An aspartate on a helix is the most distinctive feature of this site: its negative charge faces the binder amid largely nonpolar neighbours. The target is a DNA-binding transcriptional regulator of the MarR family from Actinomycetes, and the binder is a nanobody. Structures and binding effects here are all computed from models; no experiment has tested them.

Target sequence: MTTMATTPAEDGSRKNWTFLTNHGHVLLAIARNPTARLRDVADEVGVTERAAQAIVADLEAGGYLRRTRVGRRNEYTVNPNGRFRHPAEADQQVGALLDLFGAEPTGDTADR

Starting binder sequence: EVQLVESGGGLVQAGGSLRLSCVASGITDPLEYMAWYRQPPGNERDWVATIYRSFRAYADSVKGRFTVSRDNAKNTLYLQMNSLEPEDTATYYCWDYKRDIWGQGTLVTVSS

The two are predicted to dock like this:
Amino acid sequence: MTTMATTPAEDGSRKNWTFLTNHGHVLLAIARNPTARLRDVADEVGVTERAAQAIVADLEAGGYLRRTRVGRRNEYTVNPNGRFRHPAEADQQVGALLDLFGAEPTGDTADR
Amino acid sequence: EVQLVESGGGLVQAGGSLRLSCVASGITDPLEYMAWYRQPPGNERDWVATIYRSFRAYADSVKGRFTVSRDNAKNTLYLQMNSLEPEDTATYYCWDYKRDIWGQGTLVTVSS
Repeated sequence: MTTMATTPAEDGSRKNWTFLTNHGHVLLAIARNPTARLRDVADEVGVTERAAQAIVADLEAGGYLRRTRVGRRNEYTVNPNGRFRHPAEADQQVGALLDLFGAEPTGDTADR
Repeated sequence: EVQLVESGGGLVQAGGSLRLSCVASGITDPLEYMAWYRQPPGNERDWVATIYRSFRAYADSVKGRFTVSRDNAKNTLYLQMNSLEPEDTATYYCWDYKRDIWGQGTLVTVSS
């Protein structure tokens, strides 16, 4: 299987692999704060601002982010209905990542 | 026609609490990705909180003080606002991502 794009220091060493690609990290960072500046997203994910910009463009082009006008500015929101790109997970929607990684501590589990 | 109607706003002293409601009517699909925004007098509309299934996210300025929740049986979104500060004074709006619609807002005034 071709490895997903990562942000390796140089050669993409196997020692540096993570379970999520940086596209997944950026998606979650934006979901947690749709008003975050691109620089803040890049710092959180541990990539350059230019890399974060390219990832956001990929996610928007793929339909995983929607740009929403709020007053004078645009914000990104995650489209939770977008399906995973890899065929092995294509039956699942990326909203599952939000459920897994973005859940609040217990206190409001009545939302079904 | 789908409509969102906010209620629960009013005048409250600093340190007080309010619970806002946003009732959705005329919907044919479940509410899923919803948000609260607020517009301080003379300022742009700002993001406050997002809810999607078990996922919750909050603006830094309200973390620990505000809690978003939902009652699916009543098609109602809530915002519990505790430890209110004068800077929380604003018209509060709910937003439905899927339909890109806003309520008309409910005014919250926090006096010192």

That aspartate is target D99. In the starting model, binder R53 forms a salt bridge with it, and binder S54 hydrogen-bonds to it through both backbone and side chain. Both belong to CDR2, as does F55, which lies against target A31, R32, L98 and G102. Y52 covers target P80, G95 and L98. From CDR1, Y33 meets target V78 and P80; from CDR3, W95 rests on T77, and Y97 spans R66, T77, N79 and P80. Framework residues add contacts, among them W47 against target N33, P34 and T35. The starting binder is the first parent sequence.

## Trial 1: R53N/F55Q/R56S/Y97E

Q: How does the R53N/F55Q/R56S/Y97E variant bind the target compared with the parent sequence?

A: It is predicted to bind far more weakly, so the parent sequence stays. The model finds no reliable placement for the variant, so its new contacts can't be read. At stake are R53's salt bridge with target D99, F55's packing on A31, R32, L98 and G102, and Y97's contacts around T77 and P80; R56 makes only slight contact. Losing R53's positive charge beside D99 probably hurts, but four replacements share the result.

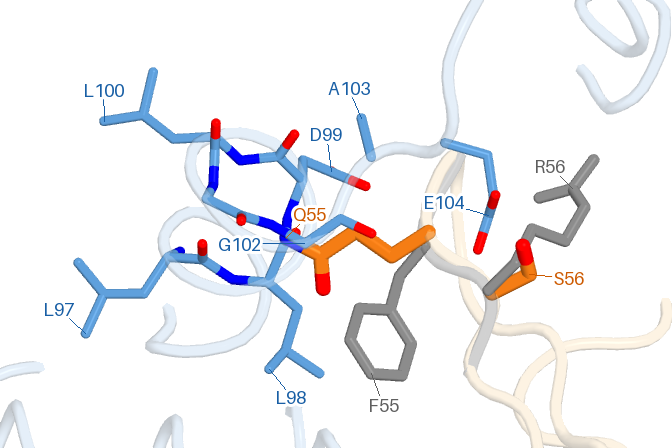
F55Q and R56S (old side chains gray, new ones orange, target residues blue), laid onto the earlier design's pose near target L98, D99 and G102. The close-ups each come from a single predicted structure, whose polar contacts are dashed; the text goes by what most predictions agree on, which may be fewer bonds.

## Trial 2: R56H

Q: Does R56H weaken or strengthen the association of the binder with the target?

A: Neither, by prediction: it ranks about level, and the parent sequence is kept. R56, in CDR2, only brushes target G102, E104 and D111. H56 forms a backbone-to-backbone hydrogen bond with G102, while binder E44 gains a salt bridge with target R72. Since the arginine side chain was doing little here, its loss plausibly costs little.

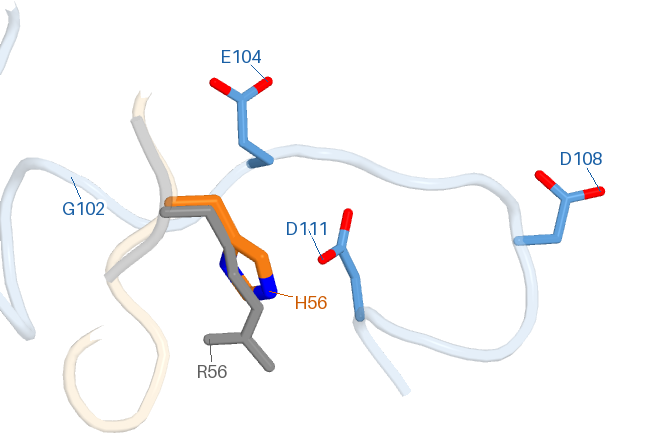
R56H, with target G102, E104, D108 and D111.

## Trial 3: F55I

Q: What is the binding consequence of F55I for the target?

A: Greatly reduced binding, by prediction; the parent sequence is unchanged. F55 lies against target A31, R32, L98 and G102, and with isoleucine the model no longer gives a dependable pose. This replacement stands alone, so the drop belongs to it. Isoleucine is smaller, not aromatic, and branched close to the backbone, so it may fill this surface poorly.

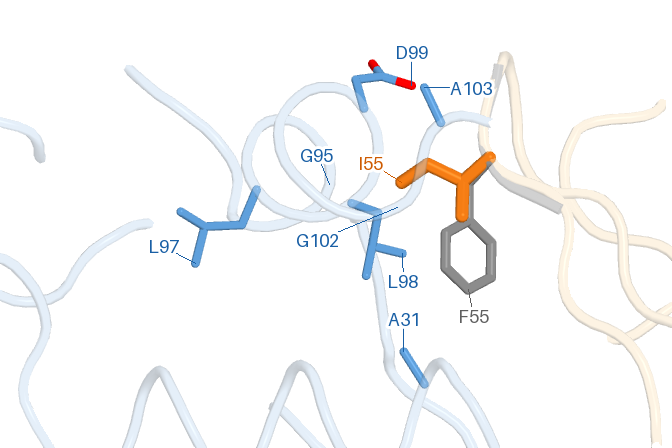
F55I, laid onto the earlier design's pose, with target A31, L98, D99 and G102.

## Trial 4: Y52P/F55Y/R56K/A57T

Q: Does Y52P/F55Y/R56K/A57T improve binding, or is it a liability?

A: It's predicted to be a severe liability, and the parent sequence remains. All four replacements fall in CDR2, and no trustworthy pose emerges. Y52 had covered target P80, G95 and L98, F55 had held its place by A31 and L98, and A57 had rested on R32; R56 had contributed little. Proline at 52 removes an aromatic side chain and stiffens the loop, a likely problem, though the trial can't separate it from the others.

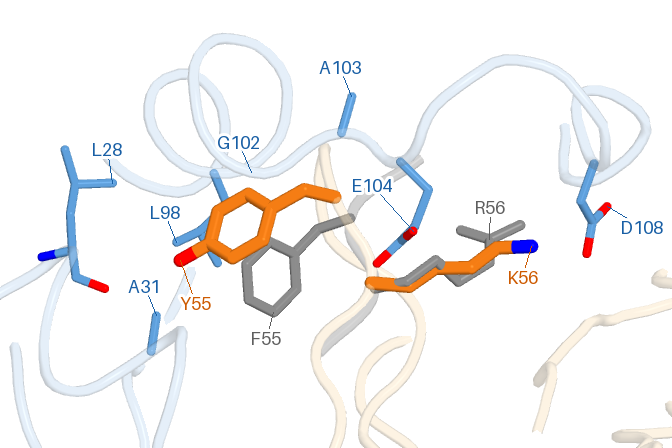
F55Y and R56K, laid onto the earlier design's pose, near target A31, L98, G102 and E104.

## Trial 5: R56P

Q: How does the R56P variant bind compared with the parent sequence?

A: Far more weakly, according to the prediction, so it isn't carried forward. R56 touches target G102, E104 and D111 only lightly, yet the model loses confidence in the whole placement once proline is there. Lost side-chain contacts hardly account for so large a drop. Proline's rigid ring may instead disturb the shape of CDR2.

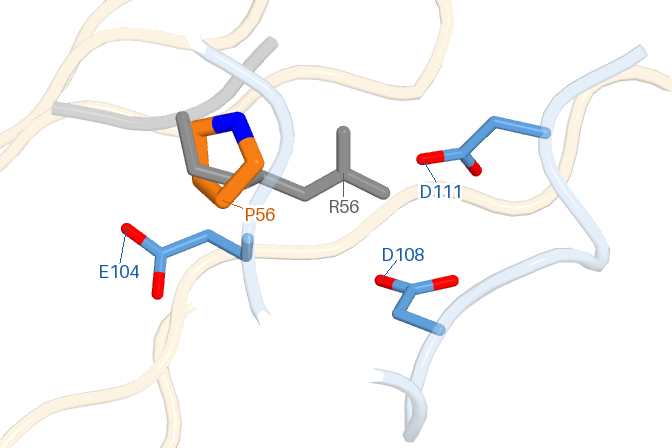
R56P, laid onto the earlier design's pose, with target E104, D108 and D111.

## Trial 6: I51L/Y58W/Y97F/D100T

Q: Does I51L/Y58W/Y97F/D100T weaken or strengthen the association with the target?

A: It is predicted to weaken it, and the parent sequence stands. In CDR3, Y97 had reached target R66, T77, N79 and P80; F97 keeps only T77. In CDR2, residue 51 has no steady contact either way, and W58 still just grazes R32, now with A103. T100 touches R66 as lightly as D100 did. S54 also loses its backbone hydrogen bond to D99. The missing hydroxyl at 97 may matter, but the replacements aren't separated.

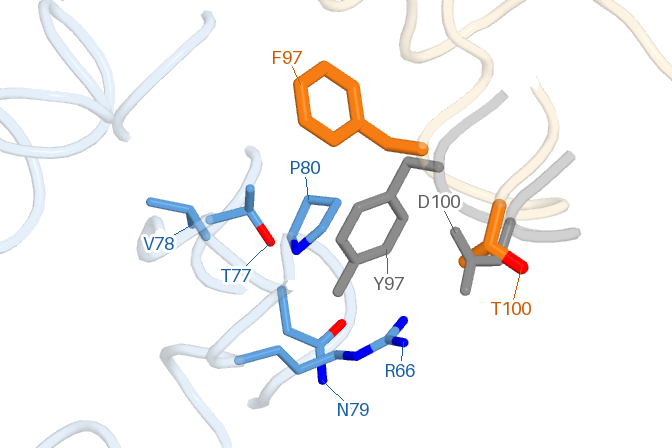
Y97F and D100T, with target R66, T77, N79 and P80.

## Trial 7: Y52F/S54R/R56Y/Y97T

Q: What is the binding consequence of Y52F/S54R/R56Y/Y97T?

A: Much reduced binding is predicted, and the parent sequence is retained. The variant's pose is too uncertain to interpret. Before the change, S54 hydrogen-bonded to target D99, Y52 packed on P80, G95 and L98, and Y97 contacted T77 and its neighbours, while R56 was marginal. Arginine suits D99's charge but is much bulkier than serine, so it may not fit; the combination leaves that open.

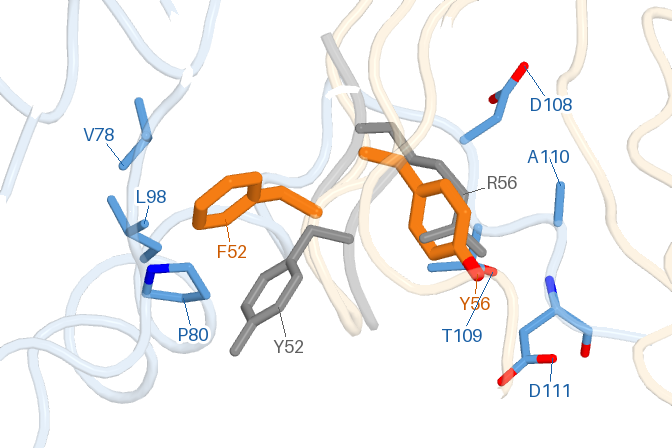
Y52F and R56Y, with target P80, L98, D108 and D111.

## Trial 8: I51A/F55L/Y58G/Y97W

Q: Is I51A/F55L/Y58G/Y97W an improvement or a liability?

A: A large liability, by prediction; the parent sequence is unchanged. The model can't settle the variant on the target. F55 and Y97 had the substantial contacts, at target A31, R32, L98 and G102 and at R66, T77, N79 and P80 respectively. Y58 had only skimmed R32, and I51 had touched nothing steadily. Glycine at 58 may loosen CDR2, but no single replacement can be blamed.

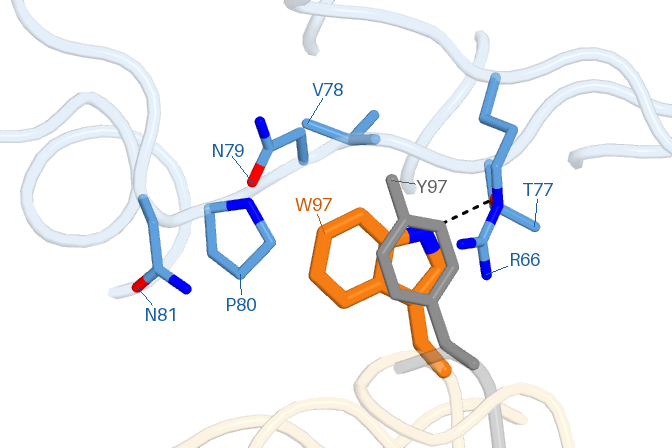
Y97W, with target R66, T77, N79 and P80.

## Trial 9: I51P/Y58S/W95G/D100Q

Q: How does the I51P/Y58S/W95G/D100Q variant compare with the parent sequence in binding?

A: It is expected to bind far more weakly and is set aside. No firm pose is available. W95 had packed on target T77, a contact glycine has no side chain to make. Y58 and D100 had made only faint contact, with R32 and R66, and I51 none that was steady. Proline at 51 could also strain the loop; the trial doesn't divide the loss.

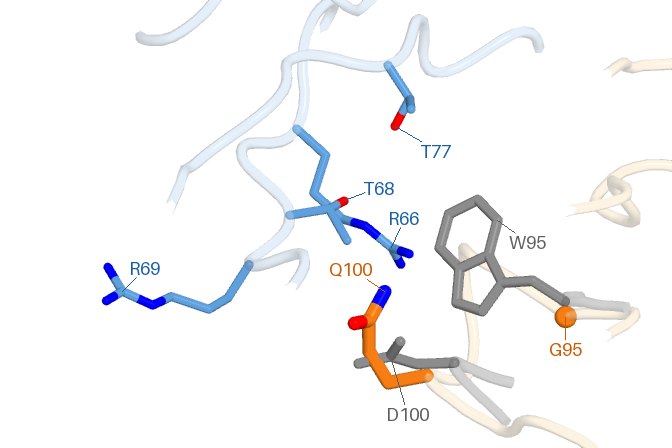
D100Q and W95G, laid onto the earlier design's pose, with target R66 and T77.

## Trial 10: Y33L/Y58F/W95Y/D100W

Q: Does Y33L/Y58F/W95Y/D100W weaken or strengthen the association?

A: The prediction is that it weakens it, so the parent sequence holds. In CDR1, Y33 packs on target V78 and P80, but L33 keeps only P80. In CDR3, Y95 leaves T77 and just touches R66, while W100 now packs on R66. F58 loses even Y58's light touch on R32. The smaller, nonaromatic side chain at 33 may cover less of the strand, though the effects remain pooled.

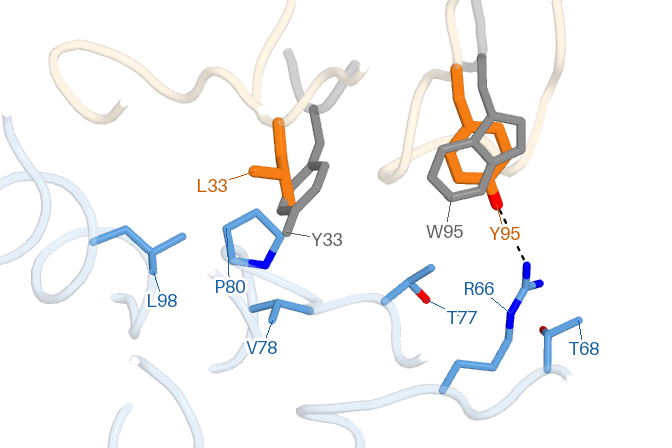
Y33L and W95Y, with target R66, T77, V78 and P80.

## Trial 11: Y52T/S54G/A57G/Y97W

Q: What does Y52T/S54G/A57G/Y97W do to binding?

A: It is predicted to reduce it greatly; the parent sequence continues. The model offers no convincing pose. Y52 had packed on target P80, G95 and L98, S54 had hydrogen-bonded to D99, A57 had rested on R32, and Y97 had spanned T77 and P80. Glycine at 54 can't supply serine's side-chain hydrogen bond, one plausible cost among four replacements.

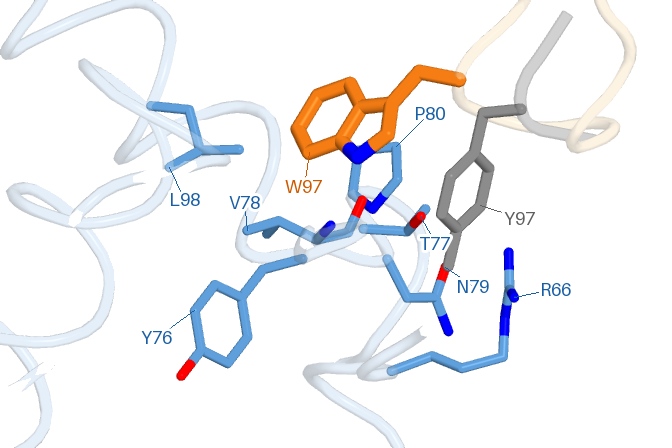
Y97W, with target R66, T77, V78 and P80.

## Trial 12: Y33G/I51R/Y52R/Y97L

Q: Does Y33G/I51R/Y52R/Y97L improve binding, or is it a liability?

A: A large liability is predicted, and the parent sequence remains. Again the pose is unreliable. Three tyrosines disappear: Y33 from target V78 and P80, Y52 from P80, G95 and L98, and Y97 from T77 and its surroundings. I51 had no steady contact to lose. Removing so much aromatic surface is a likely cause, but the shares are unknown.

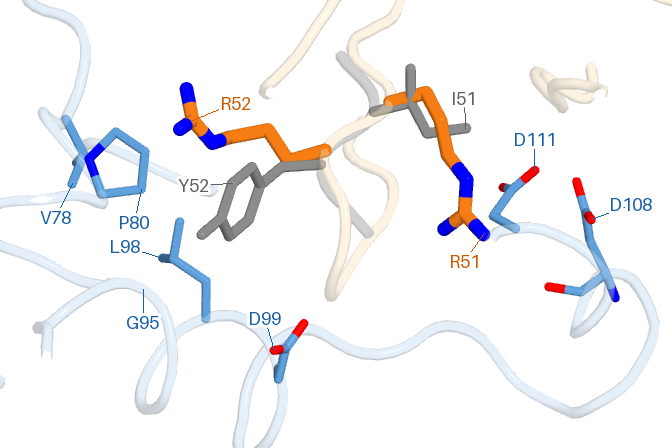
Y52R and I51R, laid onto the earlier design's pose, with target V78, P80, L98 and D99.

## Trial 13: Y58F

Q: How does the Y58F variant bind compared with the parent sequence?

A: About equally well, by prediction, so the parent sequence is kept. Y58, in CDR2, barely meets target R32; F58 does the same and also brushes E104. Only a hydroxyl is removed, and it had no recorded hydrogen bond to the target, which fits the flat result.

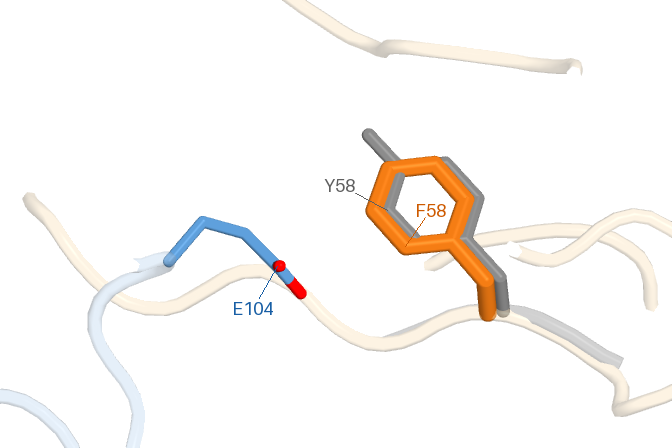
Y58F, with target E104.

## Trial 14: R99E

Q: Does R99E weaken or strengthen the association of the binder with the target?

A: It is predicted to strengthen it, and R99E joins the parent sequence. Neither R99 nor E99, in CDR3, has a steady target contact. Elsewhere, Y33's side chain gains a hydrogen bond to the backbone of target V78, while E44's loses one to the backbone of R72. These shifts don't clearly explain the gain. The reversed charge might act at a distance, but that is only a possibility.

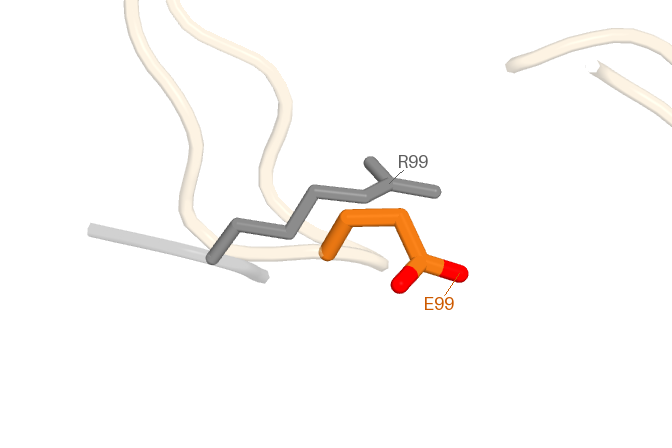
R99E, with no target residue close enough to be drawn.

## Trial 15: R56D

Q: What is the binding consequence of R56D?

A: Reduced binding is predicted, and the parent sequence, now with E99, stays. In this parent R56 is better engaged: it forms salt bridges with target E104 and D111 and a backbone-to-backbone hydrogen bond with G102. D56 instead forms a salt bridge with R112. Its negative charge probably sits badly near the acidic E104 and D111.

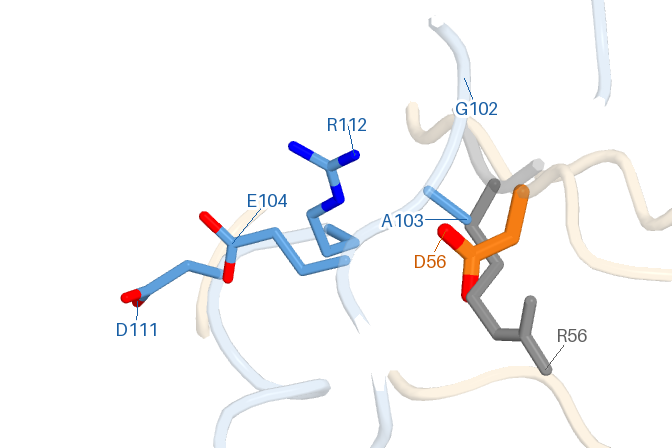
R56D, with target G102, E104, D111 and R112.

## Trial 16: D29K/Y58K/Y97N/K98T

Q: Is D29K/Y58K/Y97N/K98T an improvement or a liability?

A: An improvement, by prediction; all four replacements enter the parent sequence. In CDR2, Y58 had only grazed target R32 and E104, whereas K58 forms a salt bridge with D108. In CDR3, Y97 had packed on T77, N79 and P80 and hydrogen-bonded to N79; N97's side chain hydrogen-bonds to the backbone of V78. Positions 29, in CDR1, and 98, in CDR3, have no steady contact before or after. The lysine–aspartate charge pair is an attractive explanation, but the trial doesn't isolate it.

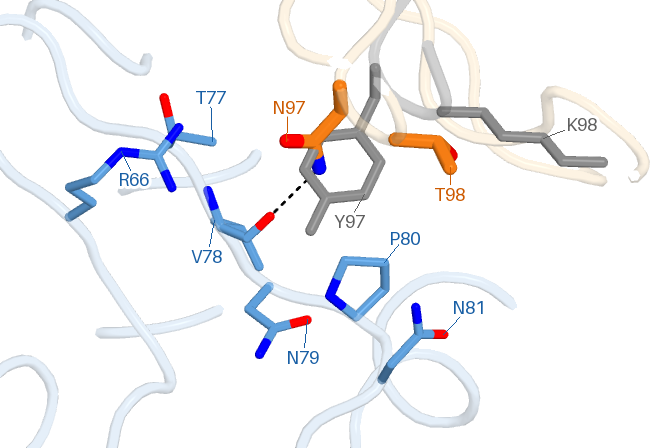
Y97N and K98T, with target R66, T77, V78 and N79.

## Trial 17: F55Y

Q: How does the F55Y variant bind compared with the new parent sequence?

A: Far more weakly, the prediction says, so F55 remains. Y55 still packs on target A31, L98 and G102, and its side chain hydrogen-bonds to the backbone of A31 and R32, though packing on R32 is gone. On contacts alone, so large a drop is unexplained. A polar hydroxyl placed in a mostly nonpolar patch may carry a cost the contacts don't show.

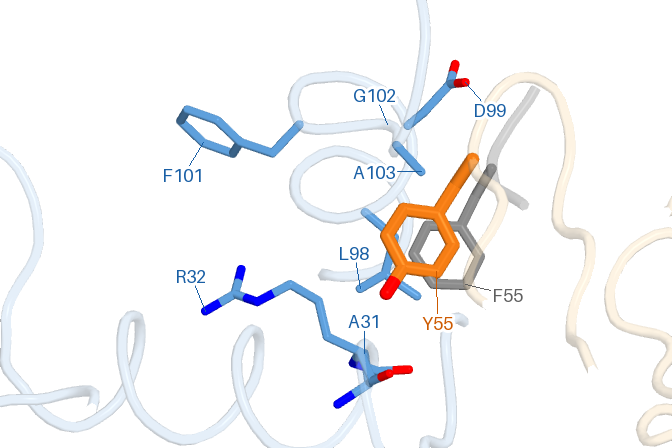
F55Y, with target A31, R32, L98 and G102.

## Trial 18: W95T

Q: Does W95T weaken or strengthen the association?

A: It is predicted to do neither, and the parent sequence keeps W95. Tryptophan packs on target T77; T95 has no steady contact. Y33 takes up packing on T77 and a side-chain hydrogen bond to the backbone of V78, while N97 trades its bond to V78 for a backbone hydrogen bond to R66. These gains may offset the lost aromatic packing.

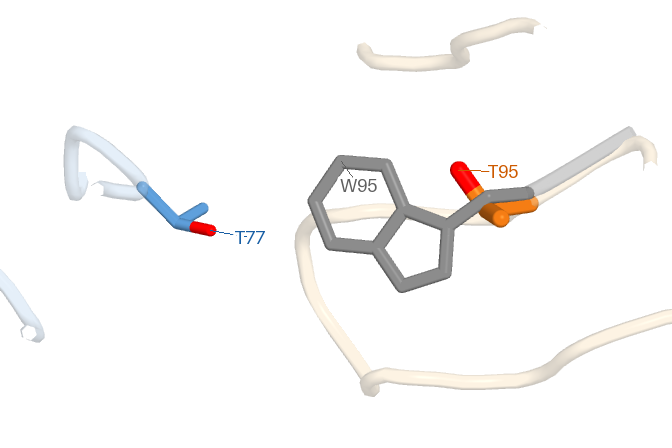
W95T, with target T77.

## Trial 19: F55L

Q: What is the binding consequence of F55L?

A: Essentially unaltered binding is predicted, so the parent sequence is retained. F55 packs on target A31, R32, L98 and G102, while L55 keeps steady packing only on G102. The contacts suggest a loss that the prediction doesn't show. Leucine is still nonpolar and flexible, which may let it suit this patch.

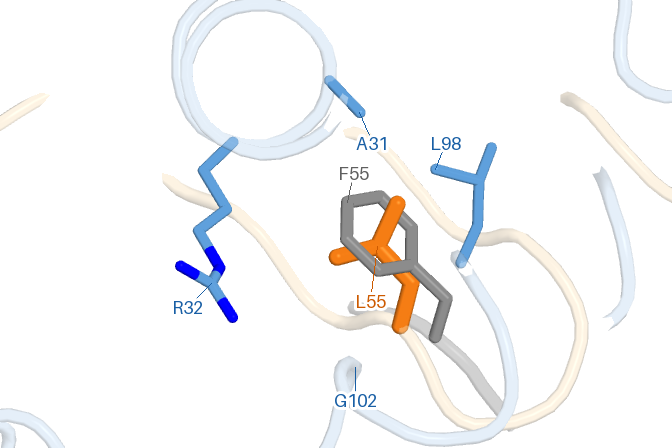
F55L, with target A31, R32, L98 and G102.

## The best design and its lessons

Q: Which design is best overall, and what does this target want from a binder?

A: The best is the parent sequence set in trial 16, which carries R99E and D29K/Y58K/Y97N/K98T. It is predicted to bind far better than the starting binder.

Final binder sequence: EVQLVESGGGLVQAGGSLRLSCVASGITKPLEYMAWYRQPPGNERDWVATIYRSFRAKADSVKGRFTVSRDNAKNTLYLQMNSLEPEDTATYYCWDNTEDIWGQGTLVTVSS

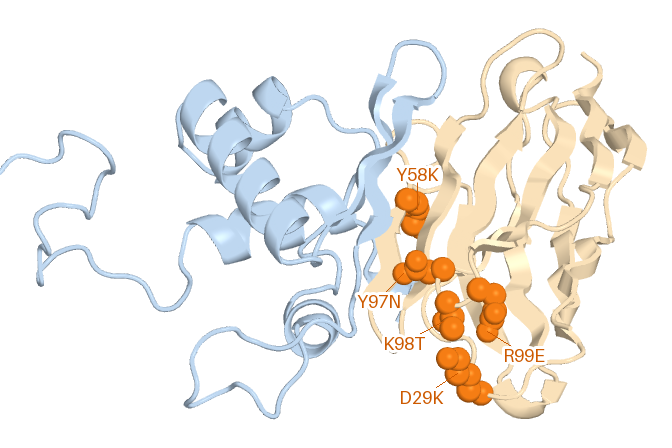
The whole final complex, target pale blue and binder pale orange, with side chains that differ from the start as orange spheres.

The predictions favor a nonpolar side chain at 55, against target A31, R32, L98 and G102. Phenylalanine serves well and leucine matches it, but isoleucine and tyrosine each fail alone. Nearby, they favor keeping Y52 over P80, G95 and L98, and S54 hydrogen-bonded to D99, with R53 alongside; replacements at these three were tried only in losing combinations, so the evidence is indirect. The same caution applies to Y33, by V78 and P80.

At 58, lysine can pair with D108, and it arrived with a gain, though alongside other changes; phenylalanine alone was neutral. Asparagine at 97 came in that same group, so its own worth is unproven. At 56, histidine is tolerated, while proline and, near E104 and D111, aspartate are best avoided. W95 looks replaceable by threonine in the final design. R99E helps for reasons the contacts leave open.